Shaping a nanobody against the XisI protein

The starting design is a 124-residue nanobody (VHH) directed at the XisI protein from Chloroflexota. Every structure shown here and every effect on binding comes from computation, not measurement.

Target sequence: MDRIDDYVEVVRHAVADYANATTFQASTFFSQDDEHDIYSVIVVPDLPRPFPARVVVMARIVGENIVIDEDTTDRPLYEALLRRGIPREKIILAYAGEQPPASN

Starting design: QVQLQESGGGLVQAGGSLRLSCAASGRGFSDYVMGWFRQAPGKEREFVAAISRSGGKTYDADSVKGRFAISRDNAKNTVYLQMNSLKPEDTAVYYCAALFPLFRPSLIELYVYWGQGTQVTVSS

This is the structural model for those sequences.
């Protein structure tokens, strides 16, 4: 079994945990695109909306790496991935300016 | 939906203290993370401190750590900033603001309700 396939399940569950409860005056939704290995949580505020719907966290699998494109939380997703056994060197904090590996 | 009004600013000598208050009206004050920001002339508005909904966790910018203390009283719908050991570089307009609880408190762009600000001037 490919080790990155093991990480897909870990990443999906870690991201989905950010959508497990209804928040005050807003709803959170887990969303995934299996064709592109993208996992995200979106927040939608109740009406009248004080802010537009937006991404809370977003991770995607690119080659052998996990790229975190967005993290607006005070409980960083990468720490959750580390606790779940993902090596730090596999995690790219794109939202913080880390560069994904170049293709080839 | 939440309206915020700061008070307690003024002129103070270096080394002195001030206590800022931010009174909230409207619904749901106790469900927001509350923050203080400041803006000096010619500078961008910057994070100062934030406090969790319950008051159990606080966040401080490095520049004020150990000198400023944020607190809240949910029964009075009020958040406070105790400012000690004031320096001339603390001179700014201070703003209180409210954030939905899932967001990182230092991200200024995610705060949804803002007060009008109160001037703090620290003379040398």

Residues are numbered sequentially along each chain, without an antibody numbering scheme. The nanobody sits on the target mainly through its third binding loop, CDR3. Its Phe100 rests against the target's Gln25, Pro50 and Phe51, and its Val112 shares the last two. The binder's Leu102 contacts the target's Thr23, Val43 and Val56, while its Phe103 lies among Val43, Phe51, Arg54 and Thr72.

The binder's Arg104 hydrogen-bonds to the target's backbone from Asp71 to Thr73. Its Leu107 and Leu110 both lean on the target's Thr72, with Leu110 also reaching Arg54. From CDR1, Asp31 and Tyr32 meet the target's Phe24. All replacements below are in the binder, and each design is built from the best design so far.

Design 1. The Y59F replacement is predicted to spare affinity for the target. Tyr59, in CDR2, only grazes the target's Asp74. Without the hydroxyl, Phe59 makes no lasting contact, and the binder's Arg104 also stops packing against the target's Thr73. The hydroxyl appears to contribute little at this edge of the interface. With nothing gained, the starting design stays.

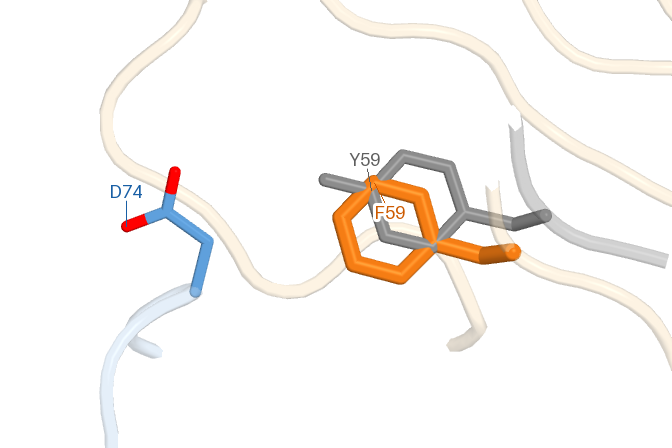
Y59F beside the target's Asp74, with the old side chain in gray, the new one in orange and target residues in blue. Here and below, any dashes link polar atoms that lie close in one sampled model; the text goes by what most predictions agree on, which may be fewer bonds.

Design 2. As a result of L107S, predicted affinity decreases. Leu107 in CDR3 covers the target's Thr72, whereas the serine variant cannot be placed on the target with confidence. Threonine has a methyl group that a nonpolar neighbor can bury, and serine is probably too short and polar for that job. Leucine is kept.

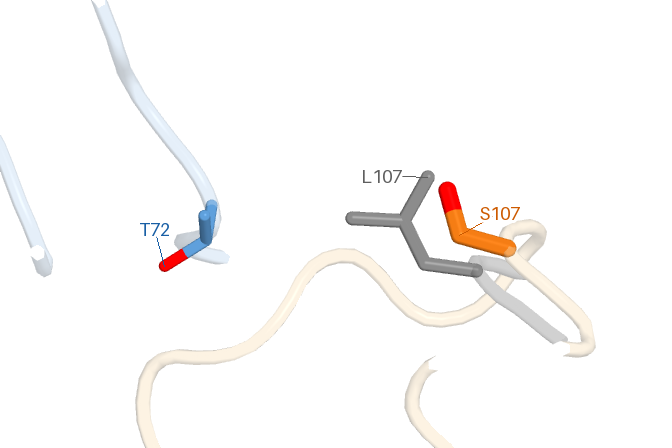
L107S with the target's Thr72.

Design 3. The binder with F103L should bind the target less avidly than the best design so far. Phe103 fits against the target's Val43, Phe51, Arg54 and Thr72, but leucine merely brushes Val56 and the stretch from Thr72 to Asp74. The binder's Leu102 loses both target valines, and its Arg104 loses the hydrogen bond to Thr73. New hydrogen bonds form, from the binder's Tyr32 to the target's Gln25 and between the backbones of Leu102 and the target's Asp74. In this loop they apparently do not repay the lost packing, and Phe103 stays.

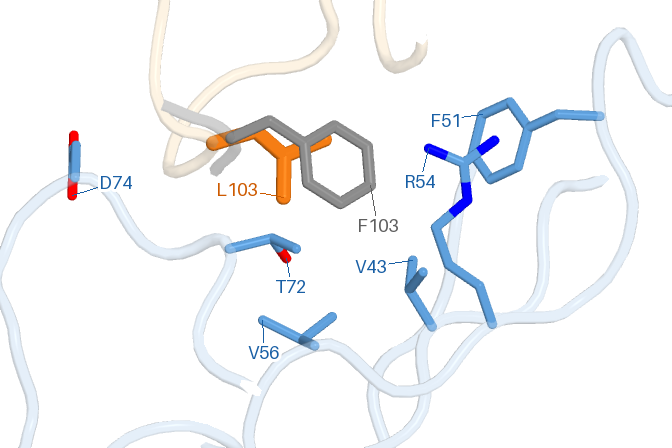
F103L among the target's Val43, Phe51, Arg54, Val56, Thr72 and Asp74.

Design 4. F103Y gives a worse binder, by prediction. Tyrosine retains the target's Phe51 and Thr72 but gives up Val43 and Arg54. As before, the binder's Leu102 trades its valine contacts for a backbone bond to Asp74, and Arg104 loses its bond to Thr73. An aromatic ring alone is thus not enough: the added hydroxyl may fit poorly in this partly nonpolar spot and displace the loop. Tyrosine is not adopted.

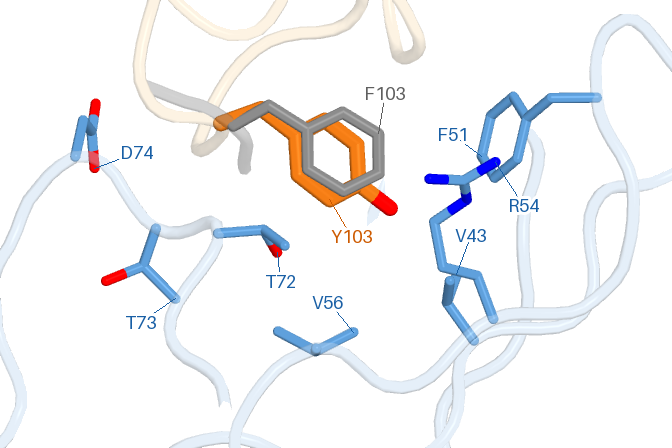
F103Y with target residues including Val43, Phe51, Arg54 and Thr72.

Design 5. Versus the best design so far, L110V is modelled to bind worse. Leu110 in CDR3 spans the target's Arg54 and Thr72, while valine only skims Arg54. Both side chains are nonpolar, so the likely issue is reach, valine being one carbon shorter. Leu110 remains.

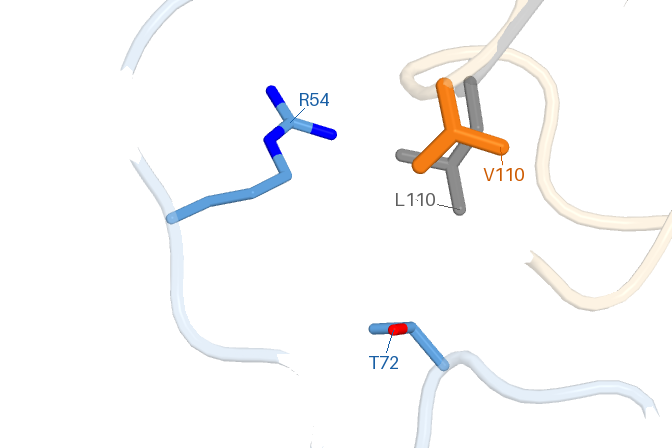
L110V with the target's Arg54 and Thr72.

Design 6. D31T is expected to weaken binding. Threonine touches the target's Phe24 just as aspartate does, but the neighboring Tyr32 of the binder loses its own contact with that ring. Threonine branches close to the backbone, which may shift CDR1 enough to cost this second contact. The replacement is dropped.

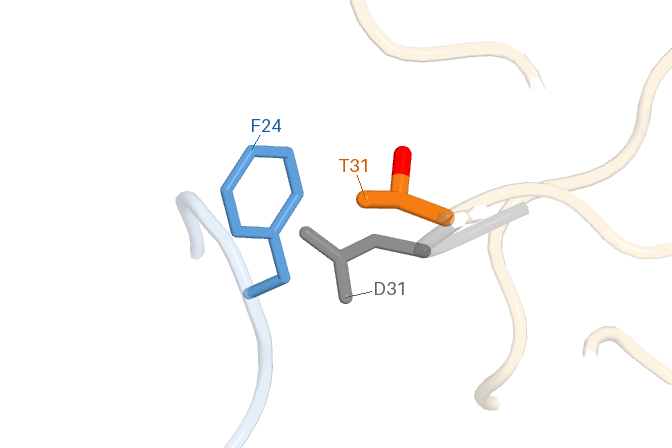
D31T beside the target's Phe24.

Design 7. The R104T replacement is predicted to compromise affinity for the target. Arg104 hydrogen-bonds to the backbone of the target's Asp71 and Thr73, packs against Thr73, and pairs its own backbone with that of Thr72. With threonine, no reliable bound arrangement emerges. Arginine carries several hydrogen-bond donors at the end of a long arm, and a short side chain presumably cannot reach the same partners. Arg104 is retained.

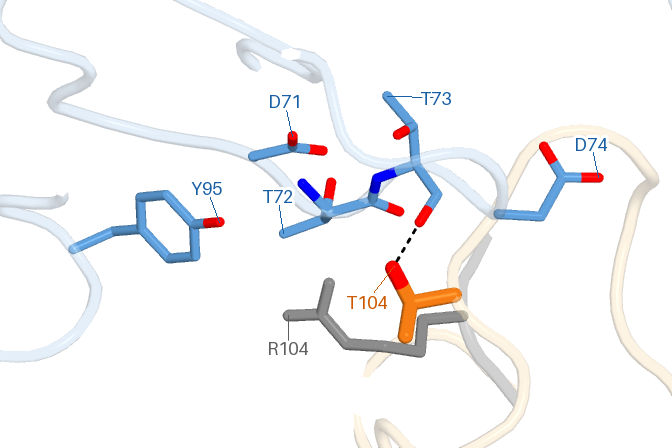
R104T with the target's Asp71, Thr72, Thr73, Asp74 and Tyr95.

Design 8. With F100R, computed affinity decreases. Phe100 lies against the target's Gln25, Pro50 and Phe51, but the position of the arginine variant on the target is uncertain. A long, positively charged side chain may be poorly accommodated beside proline and phenylalanine rings, with no acidic partner among these contacts. The starting design still leads.

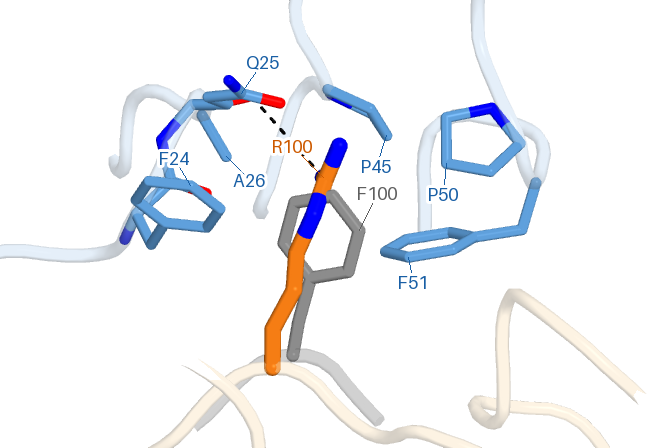
F100R with target residues including Phe24, Gln25, Pro50 and Phe51.

Design 9. The binder with F100I+L102S+E109H+L110K should bind far less avidly than the best design so far. Glu109 has no stable contact to lose, but the other three CDR3 residues together cover much of the site, including the target's Phe51, Val43, Val56 and Thr72. The variant has no dependable docking position. Exchanging two leucines for polar residues plausibly removes much nonpolar packing, though no single replacement can be blamed. None is carried forward.

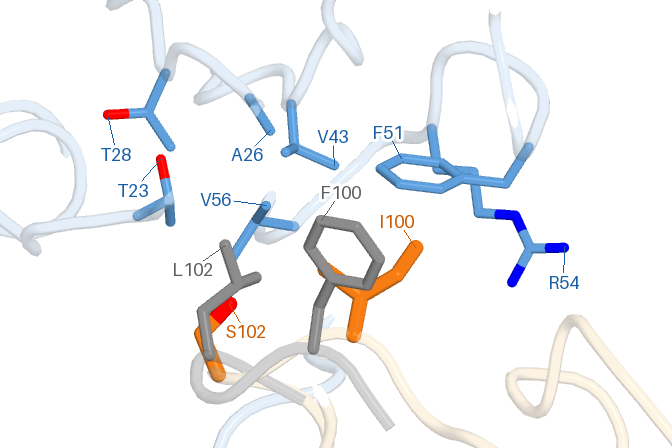
L102S and F100I with target residues including Thr23, Val43, Phe51 and Val56.

Design 10. Y59R+L102V+R104T+L110V yields a much worse predicted binder. R104T and L110V are each unfavorable alone, and here they come with a shorter side chain at 102, facing the target's Thr23, Val43 and Val56, and a new charge at 59, near its Asp74. No convincing complex forms in the model. Shortening three contacting side chains probably costs too much, and the effect of Y59R cannot be separated. All four are discarded.

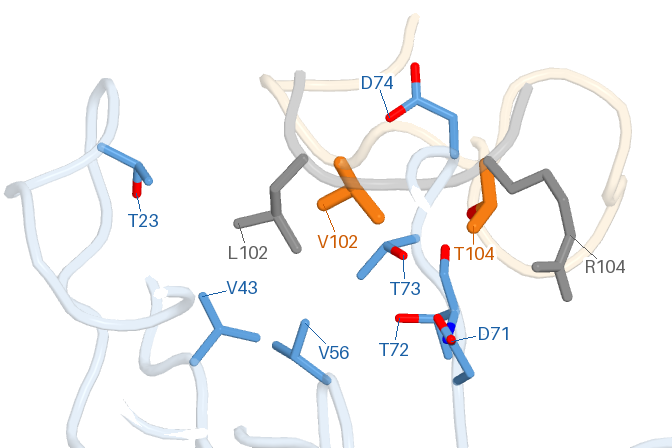
L102V and R104T, laid onto the earlier design's pose, with the target's Thr23, Val43, Val56 and Asp71 to Asp74.

Design 11. Versus the best design so far, D31N is predicted to bind better. Asparagine rests on the target's Phe24 as aspartate does, so the contacts do not explain the gain. One possibility is that a neutral amide is easier to bury against an aromatic ring than a carboxylate. Threonine is neutral too, but asparagine also preserves aspartate's shape. This becomes the best design so far.

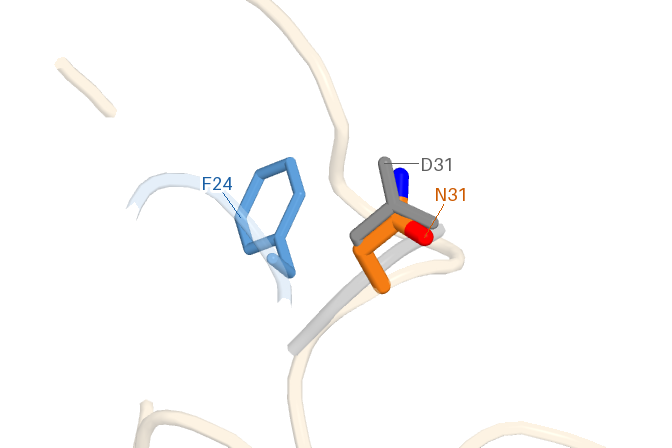
D31N beside the target's Phe24.

Design 12. N31M+L102H+F103A+R104N is expected to weaken binding greatly. Before the change, Asn31 meets the target's Phe24, Leu102 its Val43, Phe103 the patch around Phe51, and Arg104 the stretch from Asp71 to Asp74. Afterward the binder has no well-defined placement. Losing both the ring at 103 and the long donor at 104 is a likely cause, although the four effects are entangled. The D31N design stays.

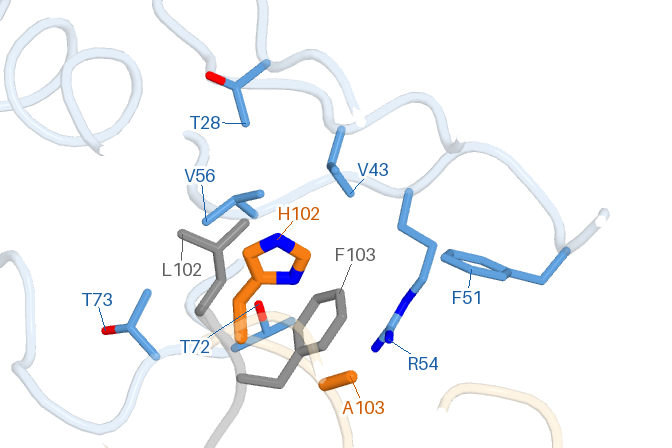
L102H and F103A with target residues including Val43, Phe51, Arg54 and Thr72.

Design 13. The Y32S+F100S+P101D+R104T combination severely compromises predicted affinity. In the best design so far, Tyr32, Phe100 and Pro101 all touch the target's Phe24. The variant swaps these three rings for small polar groups and repeats the unfavorable R104T, and its bound position is unresolved. It probably loses its hold on Phe24 and on the Asp71 to Thr73 backbone at once. Nothing is kept.

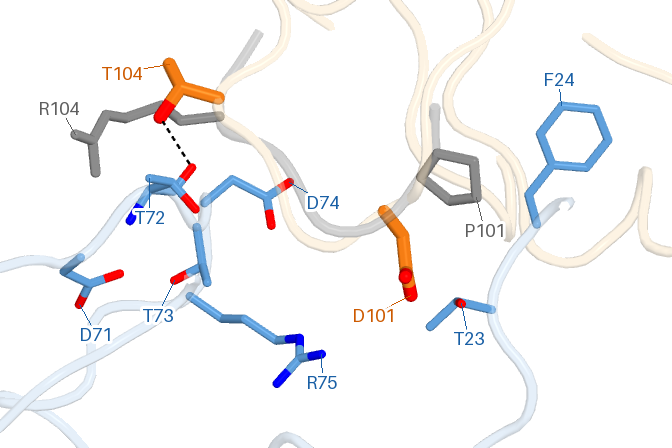
R104T and P101D with target residues including Thr23, Phe24 and Asp71 to Asp74.

Design 14. As a result of L102M, predicted affinity increases. In the D31N design, Leu102 packs only against the target's Val43. Methionine keeps that contact, adds Thr23, and forms a backbone-to-backbone hydrogen bond with Asp74. Its longer, flexible, unbranched chain seems to let the loop make this bond while staying packed, whereas in designs 3 and 4 the bond comes with lost packing. Met102 joins Asn31 in the best design so far.

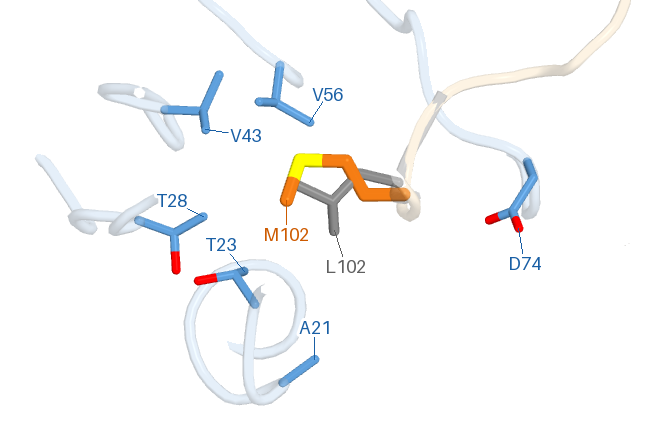
L102M with the target's Ala21, Thr23, Thr28, Val43, Val56 and Asp74.

Design 15. The binder with R53V+F100Q+F103I+S106T should bind more avidly than the best design so far. Positions 53, in CDR2, and 106, in CDR3, make no persistent contact before or after. Gln100 gives up phenylalanine's contacts with the target's Gln25 and Pro50, keeps Phe24 and Phe51, and adds a hydrogen bond to the Phe24 backbone. Ile103 holds only the target's Arg54, releasing Phe51 and Thr72. Nearby, the binder's Pro101 moves from Phe24 to Thr22 and Thr23, its Met102 exchanges Val43 for Ala21, and its Arg104 loses the bond to Thr73. The loop appears to resettle in a way that makes both phenylalanines dispensable. No replacement can be credited alone, and all four are carried forward.

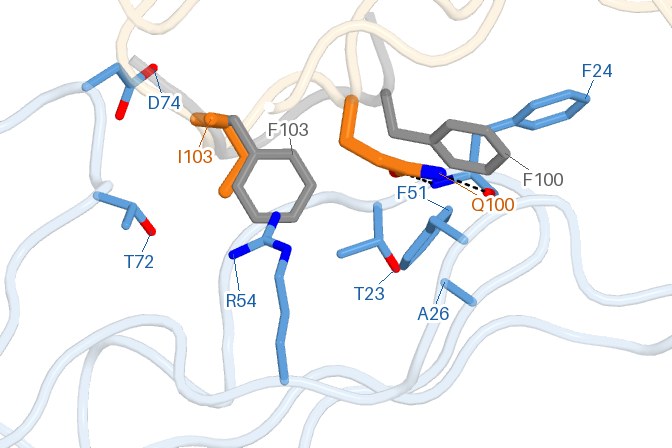
F103I and F100Q with target residues including Thr23, Phe24, Phe51, Arg54 and Thr72.

Design 16. Y32N+P101L+R104S+L107V makes a far worse binder, according to the prediction. In the best design so far, Tyr32 contacts the target's Phe24, Pro101 its Thr22 and Thr23, and Leu107 its Thr72. Arg104 forms a salt bridge with the target's Asp71 as well as its backbone hydrogen bonds. The variant cannot be docked with any certainty. Shortening 104 and 107 echoes designs 7 and 2, and losing proline may loosen the loop, but their shares are unknown. These replacements are set aside.

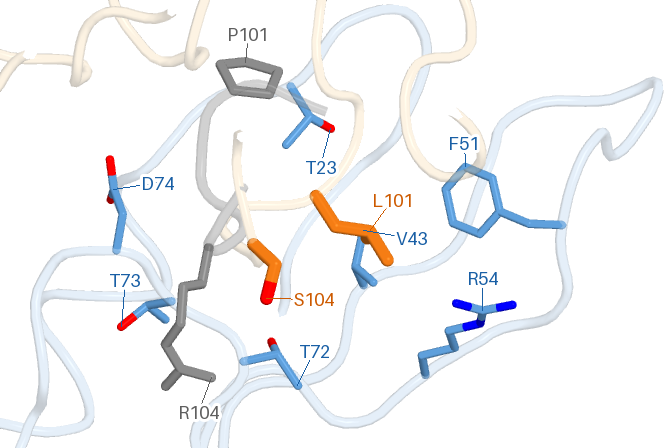
R104S and P101L with target residues including Thr23 and Thr72 to Asp74.

The best design overall is design 15, which carries D31N+R53V+F100Q+L102M+F103I+S106T. It is predicted to bind far better than the starting design, though confidence in its modelled interface is only moderate.

Final design: QVQLQESGGGLVQAGGSLRLSCAASGRGFSNYVMGWFRQAPGKEREFVAAISVSGGKTYDADSVKGRFAISRDNAKNTVYLQMNSLKPEDTAVYYCAALQPMIRPTLIELYVYWGQGTQVTVSS

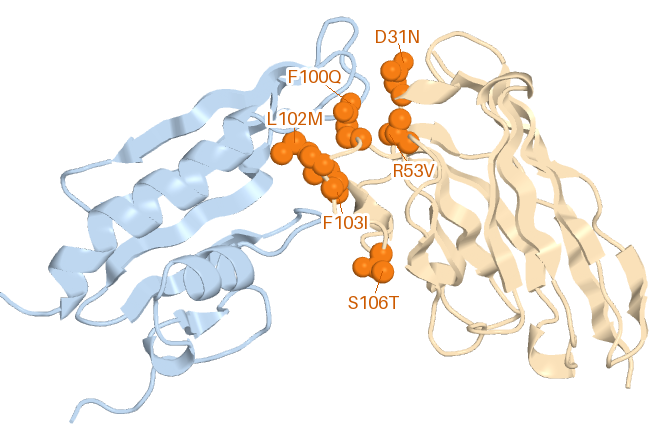
The whole final complex, with the target in pale blue, the binder in pale orange and side chains that differ from the start as orange spheres.

For this target, the predictions favor an interface carried by CDR3, with Arg104 anchored along the target's Asp71 and Thr72. Every design that replaces this arginine fares worse. They favor leucine at binder positions 107 and 110, long enough to cover the target's Thr72 and, from 110, Arg54. At 102 they prefer a flexible, nonpolar methionine, which in the final design reaches the target's Ala21, Thr23, Thr28 and Val56. Around the target's Phe24, they favor a neutral asparagine at 31 beside Tyr32. Pro101 and Val112 also contribute contacts, although neither is tested alone.

Binder positions 100 and 103 appear to depend on their context. Phenylalanine beats each single replacement tried there, yet glutamine at 100 with isoleucine at 103 belongs to the best combination. The predictions argue against arginine at 100, leucine or tyrosine as a lone change at 103, threonine at 31, shorter side chains at 104, 107 or 110, and stripping several contacting residues down to small or polar ones at once.